# Side-chain swaps in a nanobody directed at a Pantoea DUF3225 protein

The starting design was a nanobody modelled against a DUF3225 domain-containing protein from an unclassified Pantoea, possibly a single domain of that protein. Residues are numbered sequentially along each chain, not by an antibody scheme.

Target sequence: MIMNDPKTVREITDIVKAYDKALIENDLDAINAFFLNSEEIVRYGPNENLYGAKAIAAFRAARPAGPKPRSVTAIHVIVTGKDHAIAHTEFFTPDSDKCGRQTQCWSRFPDGWKIIGAHVSYIS

Starting nanobody: QVQLQESGGGLVQPGGSLRLSCAASGSTSNIVRMGWYRQAPGKQRELVAAIVDDVITYYADSVKGRFTISRDNAKNTVYLQMNSLKPEDTAVYYCTARKADDLEPYWGQGTQVTVSS

The nanobody sat on the target's Phe92 to Asp97 segment and the neighbouring stretch from Pro69 to Thr73. Its CDR1 met Phe92 and the loop beyond, CDR2 spanned Pro69, Ser71, Pro94 and Asp95, and CDR3 reached Thr73, Phe92 and Asp97. Framework Leu47 rested on the target's Asp95.

None of these binders was made or assayed; all structures and binding effects were computed. Each trial altered the best design so far, called the parent. Swapped residues always belong to the nanobody, and their contact partners to the target.

## Arg33 to Tyr, Tyr58 to Met and Ala100 to Tyr

Arg33 hydrogen-bonded to the target backbone at Pro94 and Ser96 and lay against Ser96 and Asp97. Tyr58 covered Pro94 and Asp95, and Ala100 met Thr73. Together, the swaps greatly worsened predicted binding. The variant could not be placed reliably, and this trial alone could not apportion the loss.

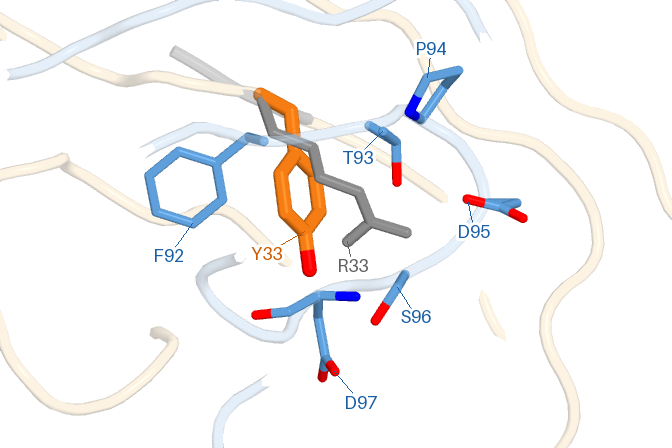
Arg33 to Tyr is overlaid on the parent's pose near target Phe92 to Asp97, with the old side chain gray, the new one orange and target residues blue. Throughout, dashed lines are the polar contacts of just the one model drawn; the text goes by what most predictions agree on, which may be fewer bonds.

## Asp53 to Asn, Ile56 to Ala and Arg98 to Leu

Asp53 hydrogen-bonded to the target's Ser71, and Ile56 rested on Pro69 and Pro94. Arg98 lay against Phe92 and bonded to the Asp97 backbone. The computed result was a regression from the parent. No dependable pose emerged, and either the lost charges or the reduced packing could have contributed.

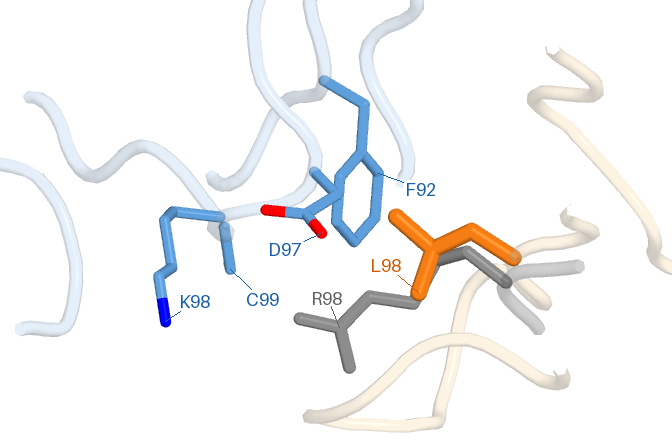
Arg98 to Leu is shown with target Phe92, Asp97, Lys98 and Cys99.

## Ile56 to Gly

Ile56 bridged the target's Pro69 and Pro94. Following this swap, the nanobody was predicted to bind less tightly. Its placement became uncertain, possibly because nothing else in this parent made up for the lost nonpolar contact.

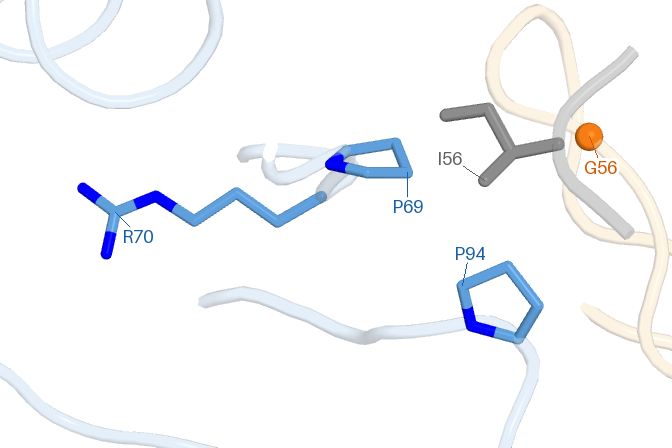
Ile56 to Gly is shown with target Pro69, Arg70 and Pro94.

## Asp53 to Leu, Lys99 to Ile and Ala100 to Phe

Asp53 bonded to the target's Ser71, Lys99 grazed Phe92, and Ala100 sat against Thr73. Judged against the parent, the variant's modelled hold was far looser. No trustworthy pose was found. Leucine cannot make the side-chain hydrogen bond and phenylalanine may have crowded Thr73, but neither effect was isolated.

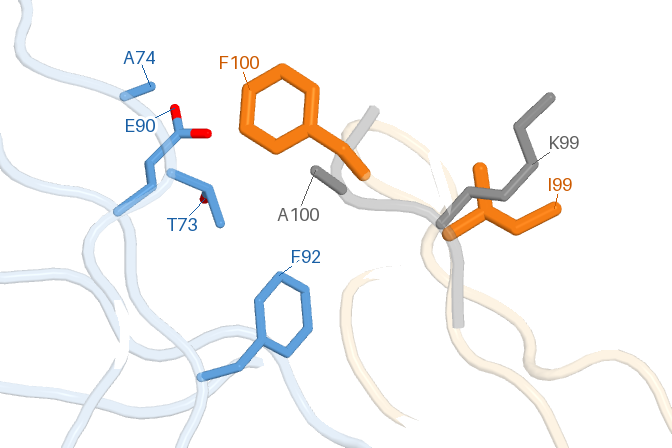
Ala100 to Phe and Lys99 to Ile are overlaid on the parent's pose near target Thr73, Ala74, Glu90 and Phe92.

## Ala50 to Asn

Ala50 only brushed the target's Pro94. The predicted affinity with asparagine trailed far behind the parent's. The pose was unresolved, but a larger, polar group may have lacked room beside the proline ring.

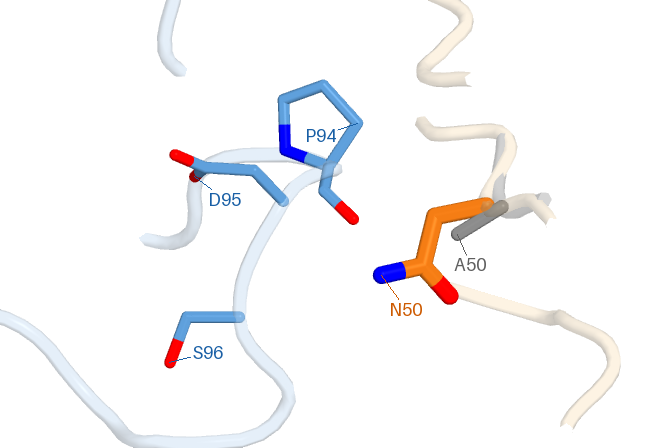
Ala50 to Asn is overlaid on the parent's pose near target Pro94, Asp95 and Ser96.

## Tyr58 to Val

Tyr58 lay over the target's Pro94 and Asp95. Valine worsened predicted binding and left the docking uncertain. Aromatic rings pack well against proline, and a short, branched side chain probably could not cover the same surface.

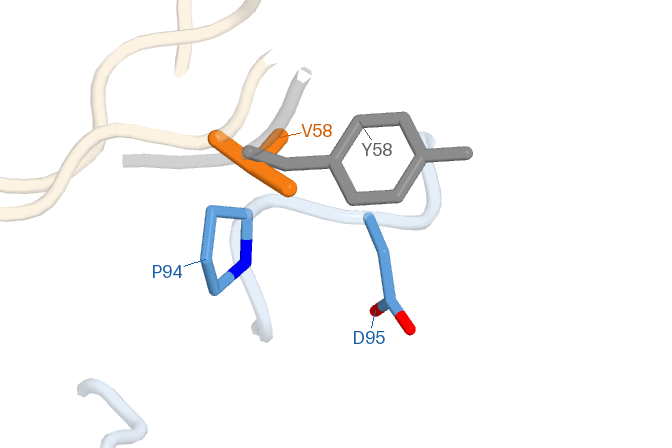
Tyr58 to Val is shown with target Pro94 and Asp95.

## Arg98 to Phe

Arg98 linked the target's Phe92 to the backbone of Asp97. Phenylalanine was a predicted step down from the parent. No reliable contacts could be assigned, though a ring suited to Phe92 presumably offered little to the acidic Asp97.

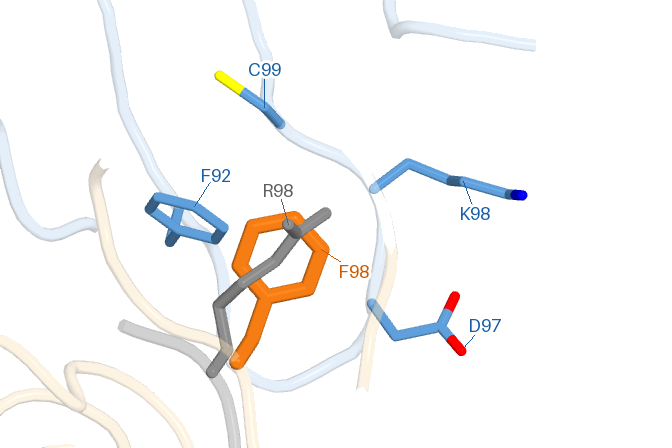
Arg98 to Phe is shown with target Phe92, Asp97, Lys98 and Cys99.

## Arg33 to Leu

Arg33 engaged the target loop through backbone hydrogen bonds at Pro94 and Ser96. With leucine, the nanobody was expected to bind far less tightly. It had no settled pose, plausibly because leucine supplies neither hydrogen-bond donors nor a charge to complement Asp97.

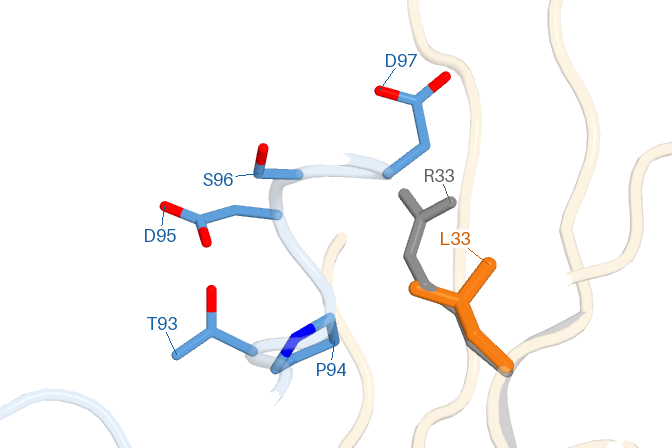
Arg33 to Leu is overlaid on the parent's pose near target Thr93 to Asp97.

## Tyr58 to Asn

The Tyr58 ring rested on the target's Pro94 and Asp95. Relative to the parent, the asparagine variant's computed hold was much looser. Its position was indeterminate. A small amide probably replaced neither the ring's breadth nor its nonpolar face.

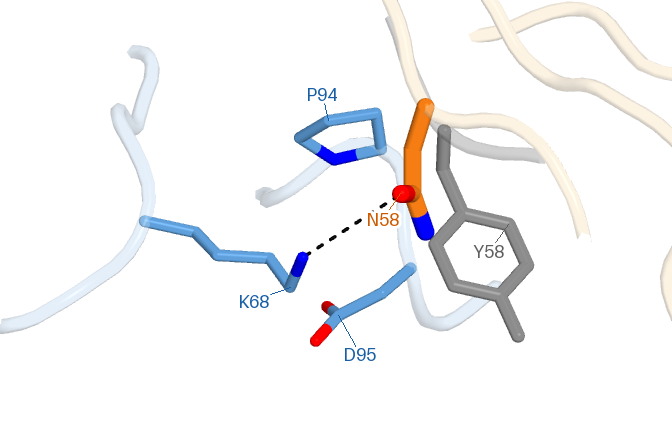
Tyr58 to Asn is shown with target Lys68, Pro94 and Asp95.

## Arg98 to Tyr

Arg98 contacted the target's Phe92 and the Asp97 backbone. The affinity predicted for tyrosine fell far short of the parent's, and no credible pose was obtained. A hydroxyl apparently could not compensate for a rigid, uncharged side chain here.

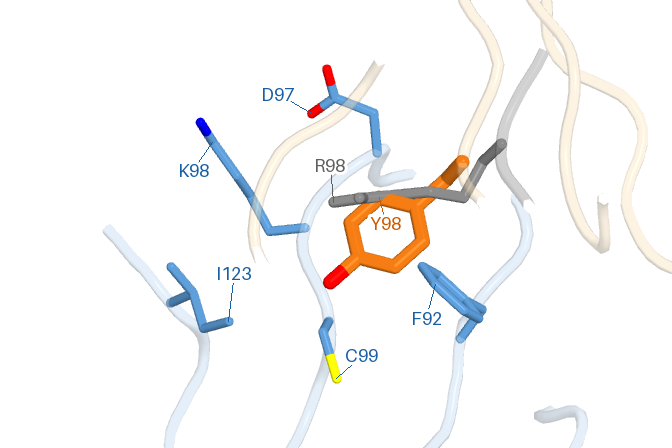
Arg98 to Tyr is shown with target Phe92, Asp97, Lys98, Cys99 and Ile123.

## Arg33 to Lys

Arg33 bonded to the target backbone at both Pro94 and Ser96. Lysine sharply worsened predicted binding and left the complex poorly defined. Since the charge was preserved, the site probably depended on arginine's reach and its flat array of hydrogen-bond donors.

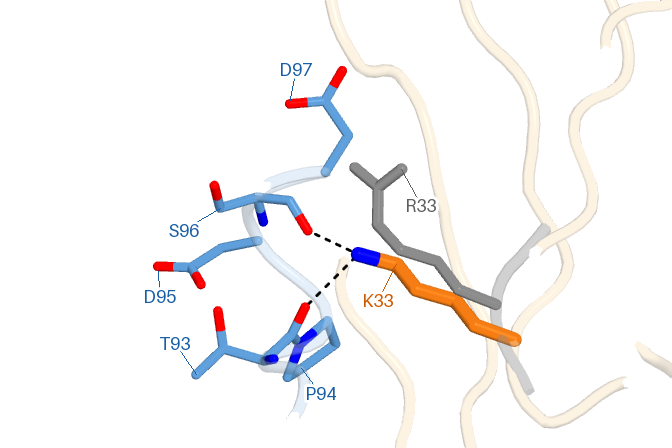
Arg33 to Lys is overlaid on the parent's pose near target Thr93 to Asp97.

## Arg33 to Tyr

This swap from the first trial was now made alone, at the residue lying along the target's Ser96 and Asp97. It was a large computed regression, again without a secure pose. It thus sufficed for a large loss, probably because a hydroxyl cannot reproduce arginine's backbone bonding.

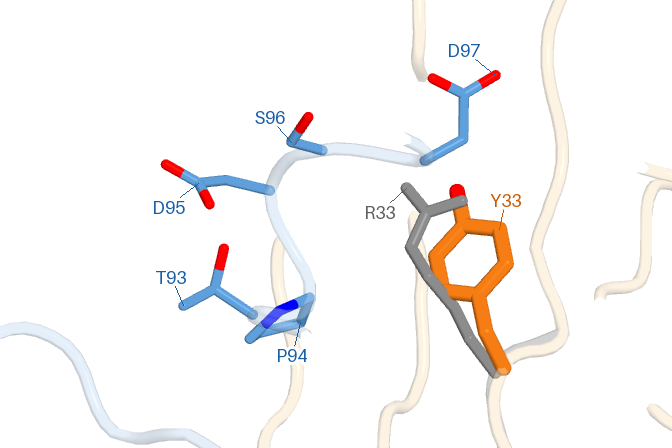
Arg33 to Tyr is overlaid on the parent's pose near target Thr93 to Asp97.

## Tyr58 to Arg

Tyr58 spanned the target's Pro94 and the acidic Asp95. Following the swap, predicted binding was weaker and the pose unreliable. Any attraction to Asp95 seemed not to repay the loss of the aromatic ring.

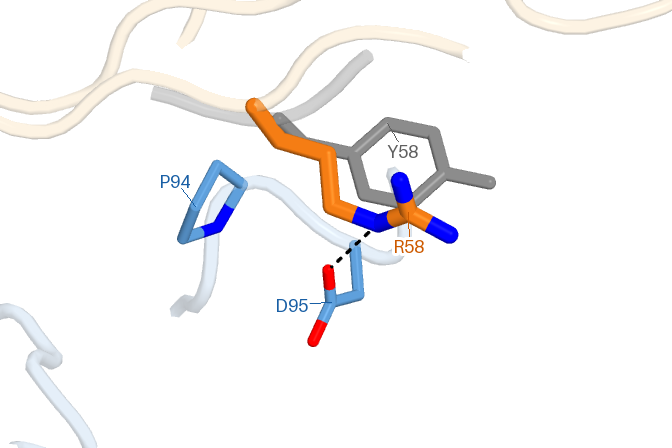
Tyr58 to Arg is shown with target Pro94 and Asp95.

## Val52 to Leu, Val55 to Ser and Ile56 to Gly

Val52 rested on the target's Pro94, Val55 had no persistent contact, and Ile56 met Pro69 and Pro94. Judged against the parent, the modelled hold was far firmer, and this variant became the new parent.

Leu52 kept Pro94 and extended to Arg70, Phe92 and Thr93. Ser55 still had no lasting partner, and Gly56 only skimmed the prolines. Leucine may have filled the space between the target segments better, perhaps with room freed by glycine. Gly56 had been unfavourable alone, so its effect may depend on its neighbours, but no single swap could be credited.

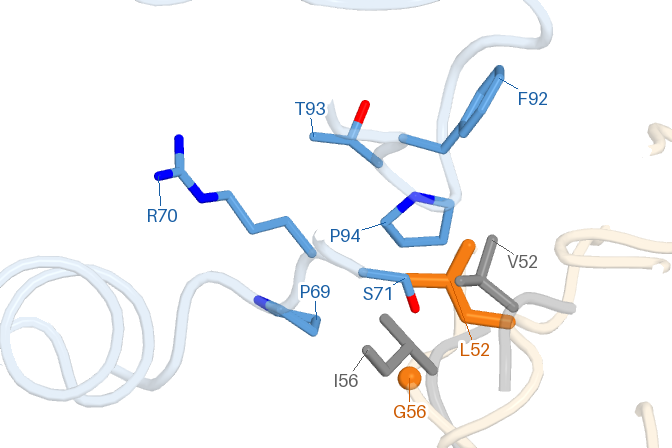
Val52 to Leu and Ile56 to Gly are shown with target Pro69 to Ser71 and Phe92 to Pro94.

## Leu52 to Tyr

Leu52 nestled among the target's Arg70, Phe92, Thr93 and Pro94. The predicted affinity with tyrosine lay far below the parent's. The variant could not be docked with confidence, suggesting that the space was too small for a rigid ring.

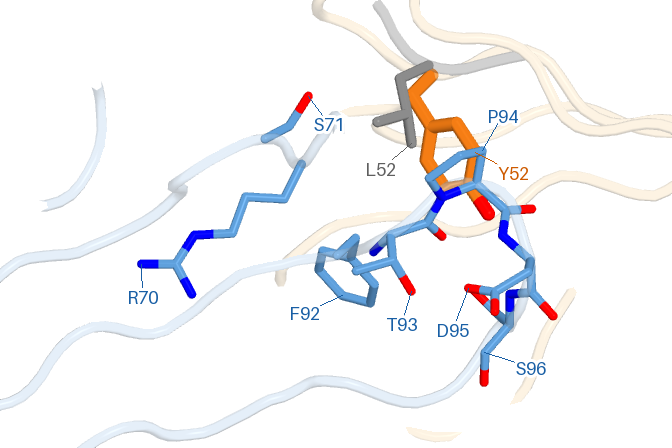
Leu52 to Tyr is overlaid on the parent's pose near target Arg70, Ser71 and Phe92 to Ser96.

## Asp54 to Asn

Asp54 made only glancing contact with the target's Arg70 and Ser71. Asparagine improved predicted binding and was carried forward. It hydrogen-bonded to the Arg70 backbone, a likely source of the gain, since an amide can donate to a carbonyl whereas a carboxylate cannot.

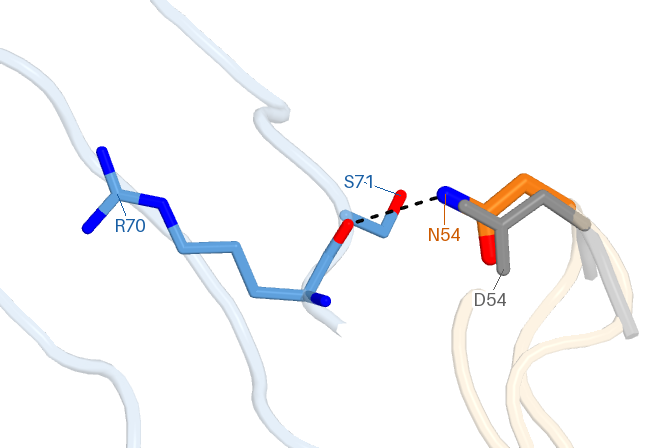
Asp54 to Asn is shown with target Arg70 and Ser71.

## Arg98 to Lys

In this parent, Arg98 lay against the target's Phe92 and Asp97 and bonded to the Asp97 backbone. Lysine was a computed improvement and was retained. It kept both packing contacts without the hydrogen bond, while the nanobody's Asn54 gained contact with Ser71. Given the earlier uncharged variants, a flexible, positive side chain probably mattered more than that bond. The contacts did not clearly explain lysine's advantage.

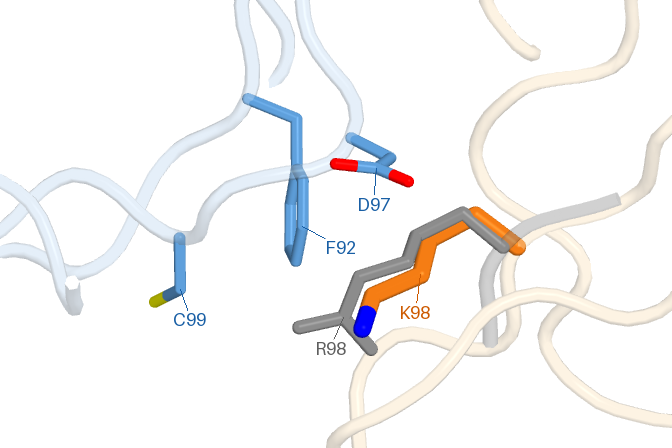
Arg98 to Lys is shown with target Phe92, Asp97 and Cys99.

## Asp53 to Gln, Thr57 to Met and Ala100 to Met

Asp53 bonded to the target's Ser71, Thr57 grazed Pro69 and Pro94, and Ala100 met Thr73. Following these swaps, the nanobody was predicted to bind far less tightly. Each new residue kept its predecessor's contacts, although the nanobody's Arg33 lost its packing against Pro94. The longer side chains may have displaced the binder, but the contacts explained little of so large a loss.

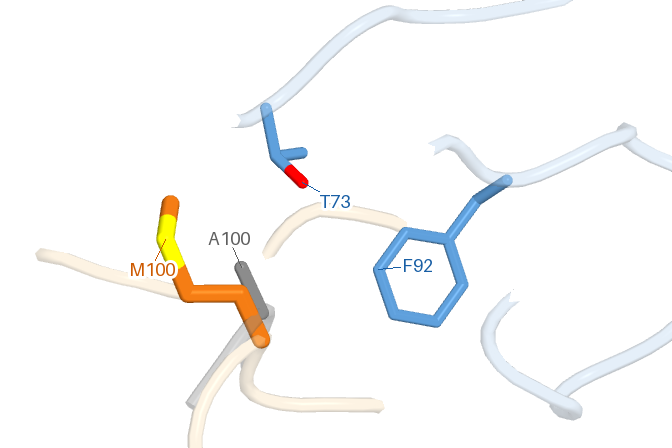
Ala100 to Met is shown with target Thr73 and Phe92.

## The final design and what the target favoured

The best design carried Val52 to Leu, Asp54 to Asn, Val55 to Ser, Ile56 to Gly and Arg98 to Lys. It had a confidently modelled interface and far better predicted binding than the start.

Final nanobody: QVQLQESGGGLVQPGGSLRLSCAASGSTSNIVRMGWYRQAPGKQRELVAAILDNSGTYYADSVKGRFTISRDNAKNTVYLQMNSLKPEDTAVYYCTAKKADDLEPYWGQGTQVTVSS

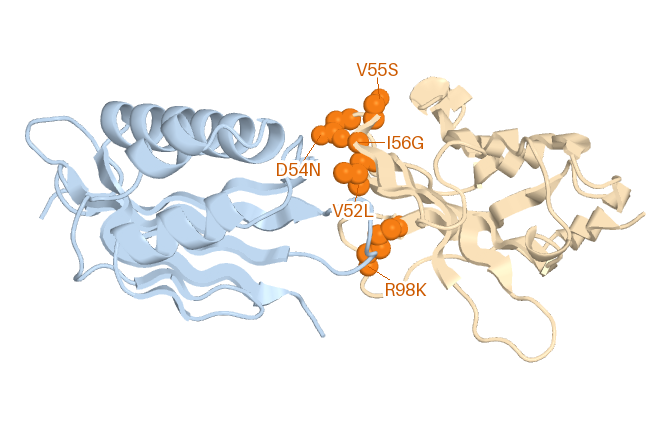
The final complex is shown with the target pale blue, the nanobody pale orange and side chains that differ from the start as orange spheres.

The predictions favoured a binder that combined nonpolar packing around the target's Phe92 and Pro94 with hydrogen bonds to nearby backbone. On the nanobody, this meant arginine specifically at position 33, a medium aliphatic residue at 52, tyrosine at 58, an amide at 54 facing the target's Arg70, and a positive side chain, preferably lysine, at 98 beside the target's Asp97. The nanobody's Val32, Leu47 and Pro105 added packing but were never varied.

The predictions argued against aromatic rings at 52 or 98, asparagine in place of Ala50, and trimming Ile56 to glycine without the accompanying CDR2 swaps. They also supported keeping Asp53 for the target's Ser71 and a small Ala100 against Thr73, though more tentatively, because those positions were changed only in combination with others.